# Design review: a minibinder against a fibronectin type-III domain protein

The target is a fibronectin type-III domain-containing protein from an Acidobacteriota bacterium; the sequence may represent a single domain.

Target sequence: MSRVDQGKSGELLVKVTPVQRARHYEIRYGALGTGGTPATTFGSTAIASAQKAASVDNLTPGTTYTFQVRAYGKLGFTEWSNPVQRMCI

Starting binder: NPVNNFVALLIRFRRKLENARKEFRRLGDVPERTIRALKRSIEDLRREFREFLRRHSSDEEVAEEADTFTDTIADMREFVEALERKVRRARQ

Predicted complex (target, then binder):
């Protein structure tokens, strides 16, 4: 995963770094807790390709979210990426 | 987006397959009812795919991904069949 950008209010845009031979990608995201504690609950979204940034909406402005991506291909899932964090505005 | 929604279905089923393989690796076995349920689920997914293609026959993005979905579903059928063979071999 390369970066997370701000979209419209309540929306973050996830730009996924393409993985060779990947068929699809899964993005998971969770809100950080009080004081920046690790997220305990995660949502997910699936995308067919990495060509466009993926929109993750209905997020709470002022809340920081952590994002991870994994690719899915013929042999299954890759490991989850290193997390990227961004506060939604 | 219908393409991404269908990808979510594929990923959900792949998770079930991975869980079953993990169970086999941990216990050396998978219940027969689990294997039958996976077989039913993959055939249901193939039917869902045919209906999805028909419903979105004019969607260019769907047309672009159709071959990849076909290959993905075929690989998952092979996964179930291979798992069944491994389970049967382990019981001998």

The target site comprises strand residues Arg23 to Glu26, Ala46, Ile47, Arg70 and Tyr72, with loop residues Ala48, Ser49, Lys74, Leu75 and Phe77. The 92-residue binder meets it through helices 1 and 3.

All structures, and all verdicts on whether a mutation helps, harms or leaves binding alone, are computed rather than measured. Each round modifies the best design so far, called the parent sequence.

## 1. F79Q

Binder Phe79, in helix 3, has no lasting contact with the target. The mutant ranks worse. Gln79 only grazes target Lys74, and binder Arg15 loses its packing against target Phe77, which may account for the decline.

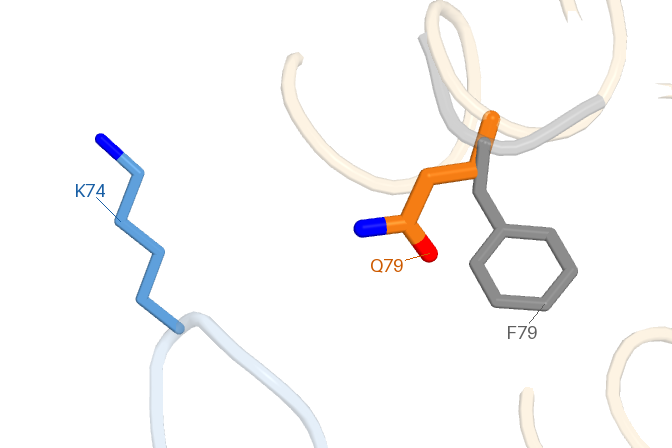
F79Q beside target Lys74, with the old side chain gray, the new one orange and target residues blue. These views use one predicted model apiece and draw its polar contacts as dashes; the text counts only contacts that most of the models share.

## 2. D59N

Binder Asp59 lies in a loop and does not engage the target. Removing its charge leaves the ranking about the same, and the parent sequence stays. Asn59 is equally uninvolved, the likely reason.

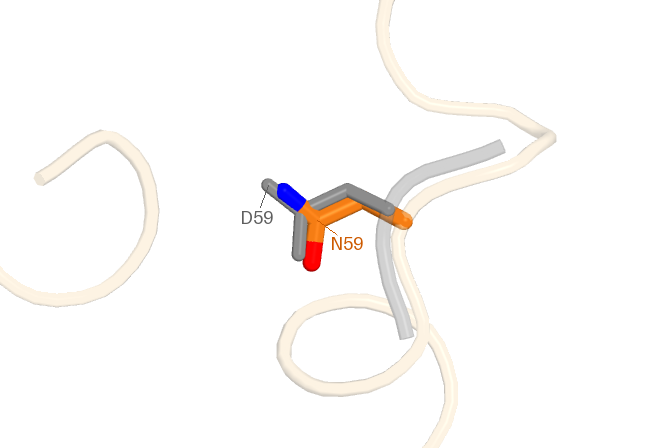
D59N, with no target residue near enough to show.

## 3. D75E

In helix 3, binder Asp75 forms a salt bridge with target Arg23. The variant is predicted to bind worse. Glu75 keeps the bridge and rests against target Lys74, while binder Arg14 gains hydrogen bonds to the target backbone. These contacts do not explain the loss, though a longer, more flexible acid may cost more to immobilize.

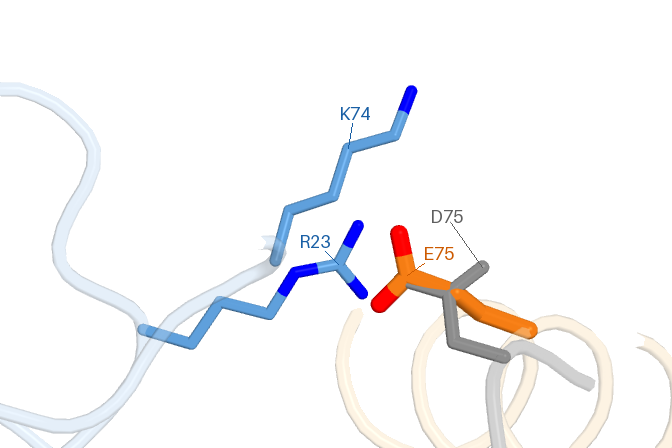
D75E with target Arg23 and Lys74.

## 4. I11L

Binder Ile11, in helix 1, packs against target Glu26 and Phe77. The mutant ranks better and becomes the parent sequence. Leu11 lies against target Tyr72 and Phe77, suggesting that moving the branch point outward fits this aromatic pair better. Leucine also generally favors helices.

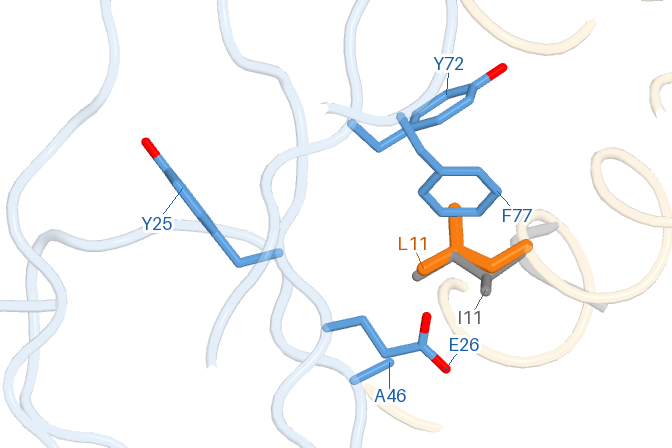
I11L with target Tyr25, Glu26, Ala46, Tyr72 and Phe77.

## 5. N5D+D44S+M76Q

Binder Asn5 (helix 1) and Asp44 (helix 2) have no regular target partners, while Met76 (helix 3) brushes target Tyr72. Together the mutations rank worse. Gln76 hydrogen-bonds to that tyrosine, but binder Asp75 trades a salt bridge with target Lys74 for simple packing. Asp5 and Ser44 stay out of contact. The lost bridge may matter, although no single mutation can be blamed.

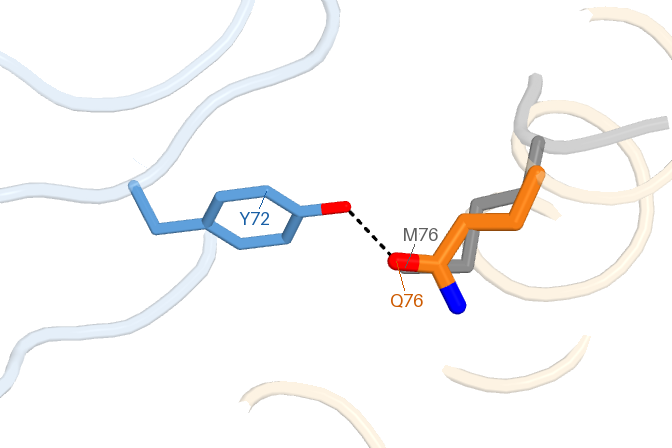
M76Q with target Tyr72.

## 6. L11Y+R14L+T72Y

Binder Leu11 and Arg14, both in helix 1, cover target Tyr72 and Phe77, and Arg14 hydrogen-bonds to target Tyr72 and the Leu75 backbone. The binder's own Thr72, in helix 3, also touches target Tyr72. This combination is predicted to bind far worse. No reliable arrangement of the complex emerges, so new contacts cannot be read. Crowding by the added tyrosines is one possible cause.

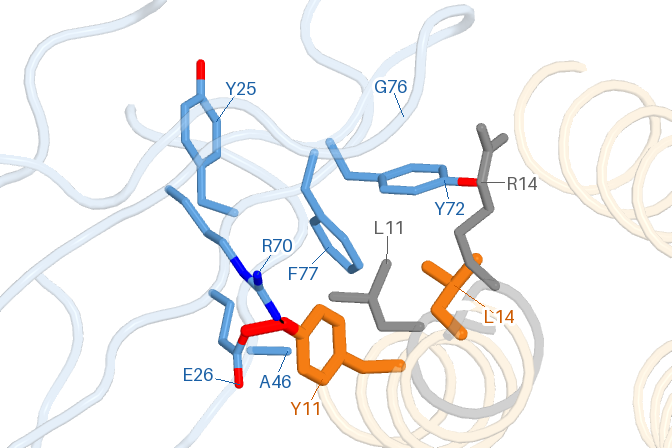
L11Y+R14L with nearby target residues, including Glu26, Tyr72 and Phe77.

## 7. R14G

This mutation removes the side chain of binder Arg14, which reaches target Tyr72, Phe77 and the Leu75 backbone. The design is predicted to bind better, and R14G joins I11L in the parent sequence. Gly14 hardly meets the aromatic pair, but helix 3 gains contacts: binder Asp71 forms a salt bridge with target Arg23, and binder Thr72 packs against and hydrogen-bonds to target His24. Removing the bulky arginine may let the binder settle more favorably, outweighing the lost hydrogen bonds.

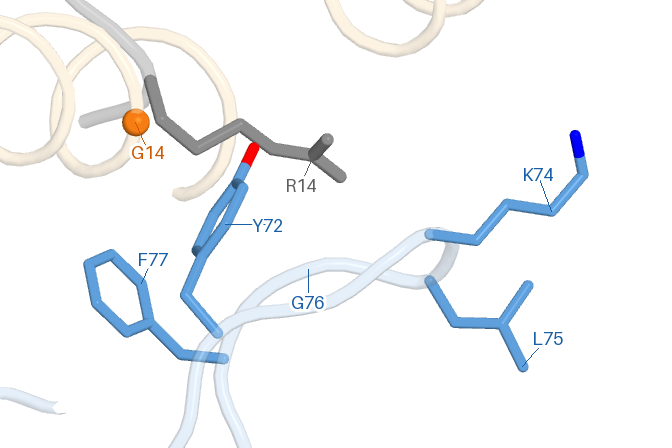
R14G with target Tyr72 and Lys74 through Phe77.

## 8. A8H+E18G+F69L

In helix 1, binder Ala8 and Glu18 lightly touch target Ala46 and Phe77, respectively. In helix 3, Phe69 leans on target His24. The ranking is essentially unchanged, so nothing is adopted. His8 hydrogen-bonds to target Ser44 and packs along Thr45 and Ala46, whereas Gly18 loses contact and Leu69 scarcely reaches target His24. Gains and losses may cancel.

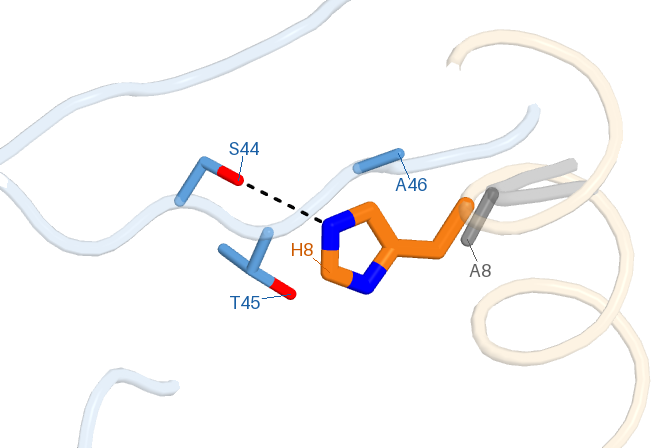
A8H with target Ser44, Thr45 and Ala46.

## 9. M76E

Binder Met76 now packs against target Tyr72. The glutamate variant ranks level with the parent sequence and is not kept. Glu76 retains the packing and adds a hydrogen bond to the tyrosine, perhaps offset by the lost salt bridge between binder Asp71 and target Arg23.

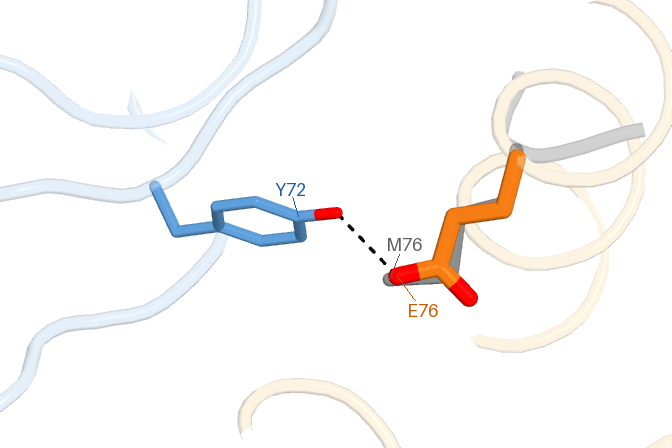
M76E with target Tyr72.

## 10. V7M+F69Q+T72L

Binder Val7, in helix 1, nestles among target His24, Ala46, Ile47 and Ala48. Binder Phe69 and Thr72 also contact that histidine, the latter with a hydrogen bond. The mutant ranks far worse and yields no trustworthy model of the complex. Changing so much of the histidine's surroundings plausibly spoils the fit, but the individual effects cannot be separated.

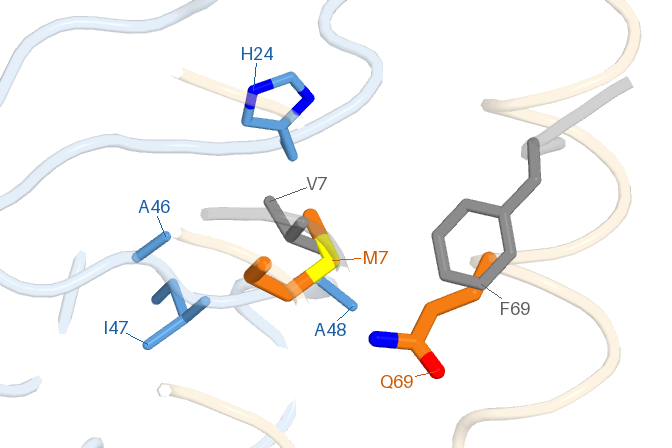
V7M+F69Q with target His24, Ala46, Ile47 and Ala48.

## 11. L11E+E65A+F69A

Binder Leu11 contacts target Glu26, Tyr72 and Phe77. From helix 3, Glu65 touches target Ala48 and Phe69 touches target His24. Predicted binding is far worse. The binder docks differently, with Glu11 hydrogen-bonding to target Thr64 and lying against Met87, and neither new alanine in contact. A charge facing an aromatic patch and another acid probably disfavors the original site, as may the loss of the Phe69 ring.

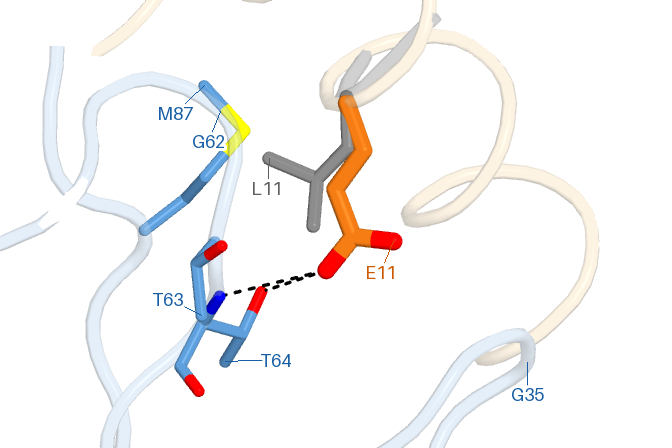
L11E, with the old binder overlaid on the new pose, near target Thr63, Thr64 and Met87.

## 12. F69L

Binder Phe69, which rests on target His24, is now mutated alone. The design ranks about the same, and the parent sequence is retained. Leu69 makes only glancing contact with the histidine, so an aromatic ring seems dispensable here, at least when a sizable hydrophobic residue replaces it.

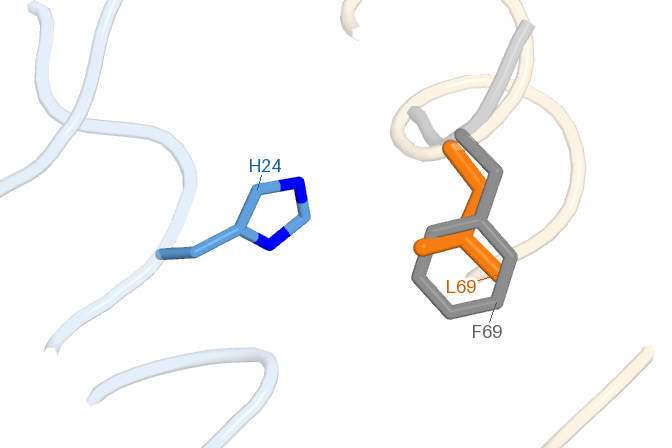
F69L with target His24.

## 13. F79Q

Binder Phe79 still lacks a stable target contact, but the background now includes I11L+R14G. This time the mutation is roughly neutral, and it is not adopted. Gln79 hydrogen-bonds to the backbone of target Lys74, while binder Asp71 exchanges its salt bridge with target Arg23 for a backbone hydrogen bond. The contrast with round 1 suggests that the effect depends on the surrounding sequence.

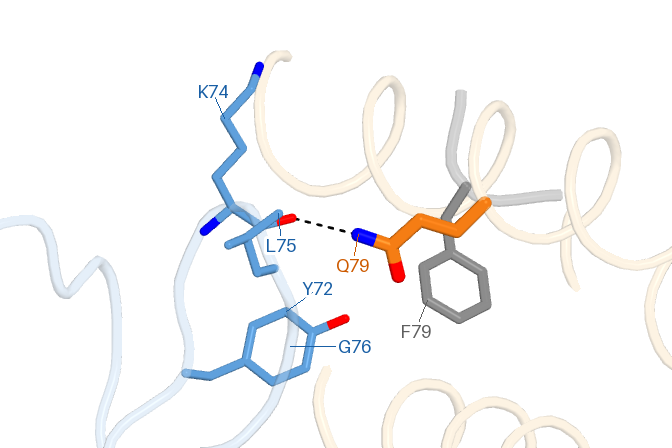
F79Q with target Tyr72, Lys74, Leu75 and Gly76.

## 14. T70A

Binder Thr70 sits in helix 3 without a target partner. Predicted binding holds steady, and the parent sequence stands. Ala70 likewise makes no lasting contact, consistent with a position that contributes little to recognition.

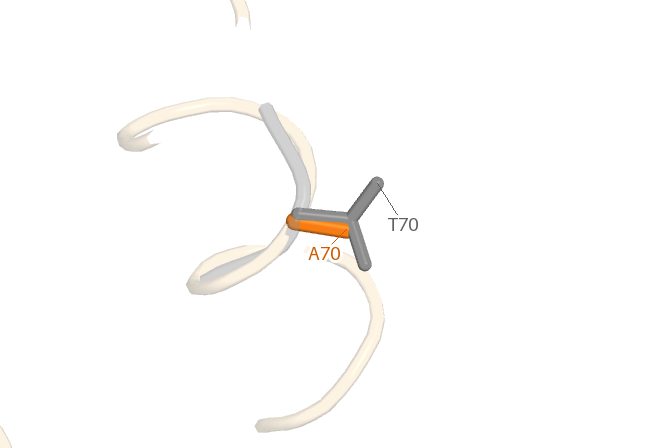
T70A, with no target residue within drawing range.

## 15. V7I

This mutation adds one carbon to binder Val7, which fits against target His24, Ala46, Ile47 and Ala48. The result ranks worse. Ile7 keeps the other partners but loses target Ile47, and the salt bridge from binder Asp71 to target Arg23 disappears. The space appears too snug for the larger side chain.

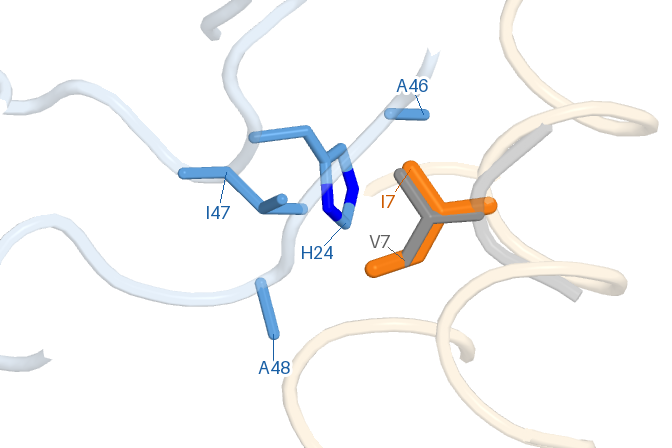
V7I with target His24, Ala46, Ile47 and Ala48.

## 16. E65R

Binder Glu65 lies against target Ala48. Reversing its charge makes no appreciable difference to the ranking, so the mutation is dropped. Arg65 hydrogen-bonds to target Ser49 and Gln51, bonds that may offer little over those these groups make with water.

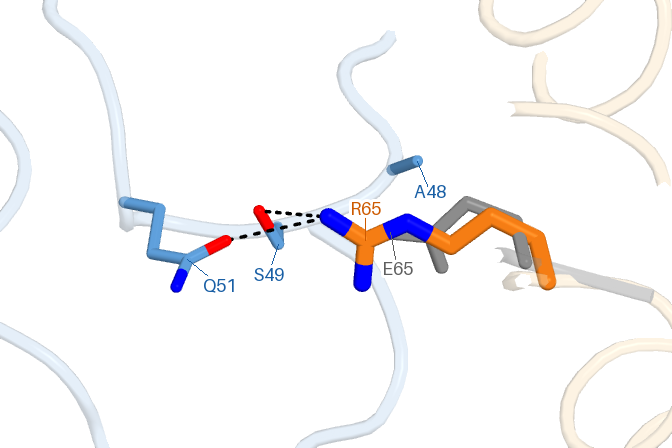
E65R with target Ala48, Ser49 and Gln51.

## 17. F13L+E65K+F79Q

Binder Phe13 (helix 1) and Phe79 have no sustained target contacts, and Glu65 touches target Ala48. The combination is predicted to bind better and becomes the parent sequence. Leu13 stays off the target, Lys65 skims target Ala48 and Ser49, and Gln79 hydrogen-bonds to the target Lys74 backbone. Binder Glu18 gains a salt bridge with target Arg70 and packing against Phe77. Binder Thr72 shifts its hydrogen bond from target His24 to Arg23, which loses its bridge to binder Asp71. A small resettling may underlie the gain, but no one mutation can be credited.

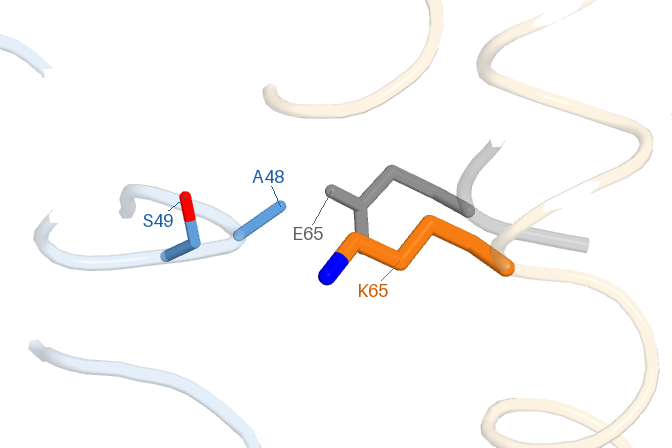
E65K with target Ala48 and Ser49.

## The resulting design and what the target wants

The best design carries I11L+F13L+R14G+E65K+F79Q. It ranks far better than the starting binder, and its interface is predicted with confidence.

Final binder: NPVNNFVALLLRLGRKLENARKEFRRLGDVPERTIRALKRSIEDLRREFREFLRRHSSDEEVAEKADTFTDTIADMREQVEALERKVRRARQ

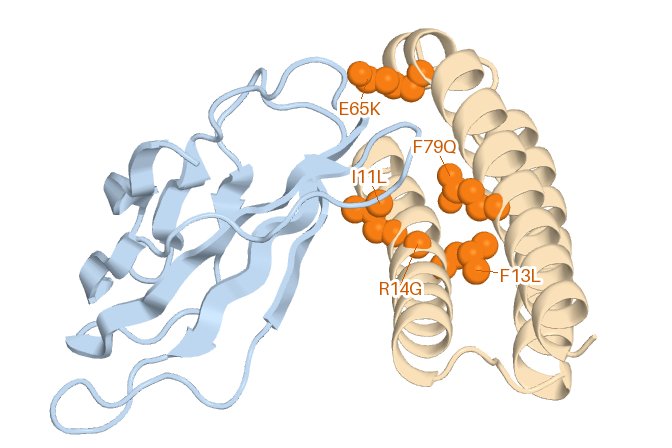
The final complex, with the target pale blue, the binder pale orange and side chains that differ from the start as orange spheres.

The predictions favor a compact hydrophobic center on helix 1: valine at binder position 7 against target His24, Ala46 and Ala48, and leucine at 11 against target Glu26, Tyr72 and Phe77. Glycine is preferred to arginine at 14. On helix 3, Phe69 covers target His24 and Met76 meets target Tyr72, with leucine and glutamate tolerated, respectively.

Complementary charges surround this center in the model. Binder Arg15 pairs with target Glu26, binder Glu18 with target Arg70, and binder Asp75 with target Arg23 and Lys74. Binder Asn4, Arg21 and Gln79 hydrogen-bond to the target backbone at Ala48, Leu75 and Lys74, respectively. Binder positions 59, 65 and 70 accept the single substitutions tried.

The predictions argue against enlarging Val7 or lengthening Asp75 on the binder. They most strongly disfavor the combinations that put tyrosine or glutamate at binder position 11, or that replace several partners of target His24 at once. Overall, they appear to reward good fit more consistently than added hydrogen bonds.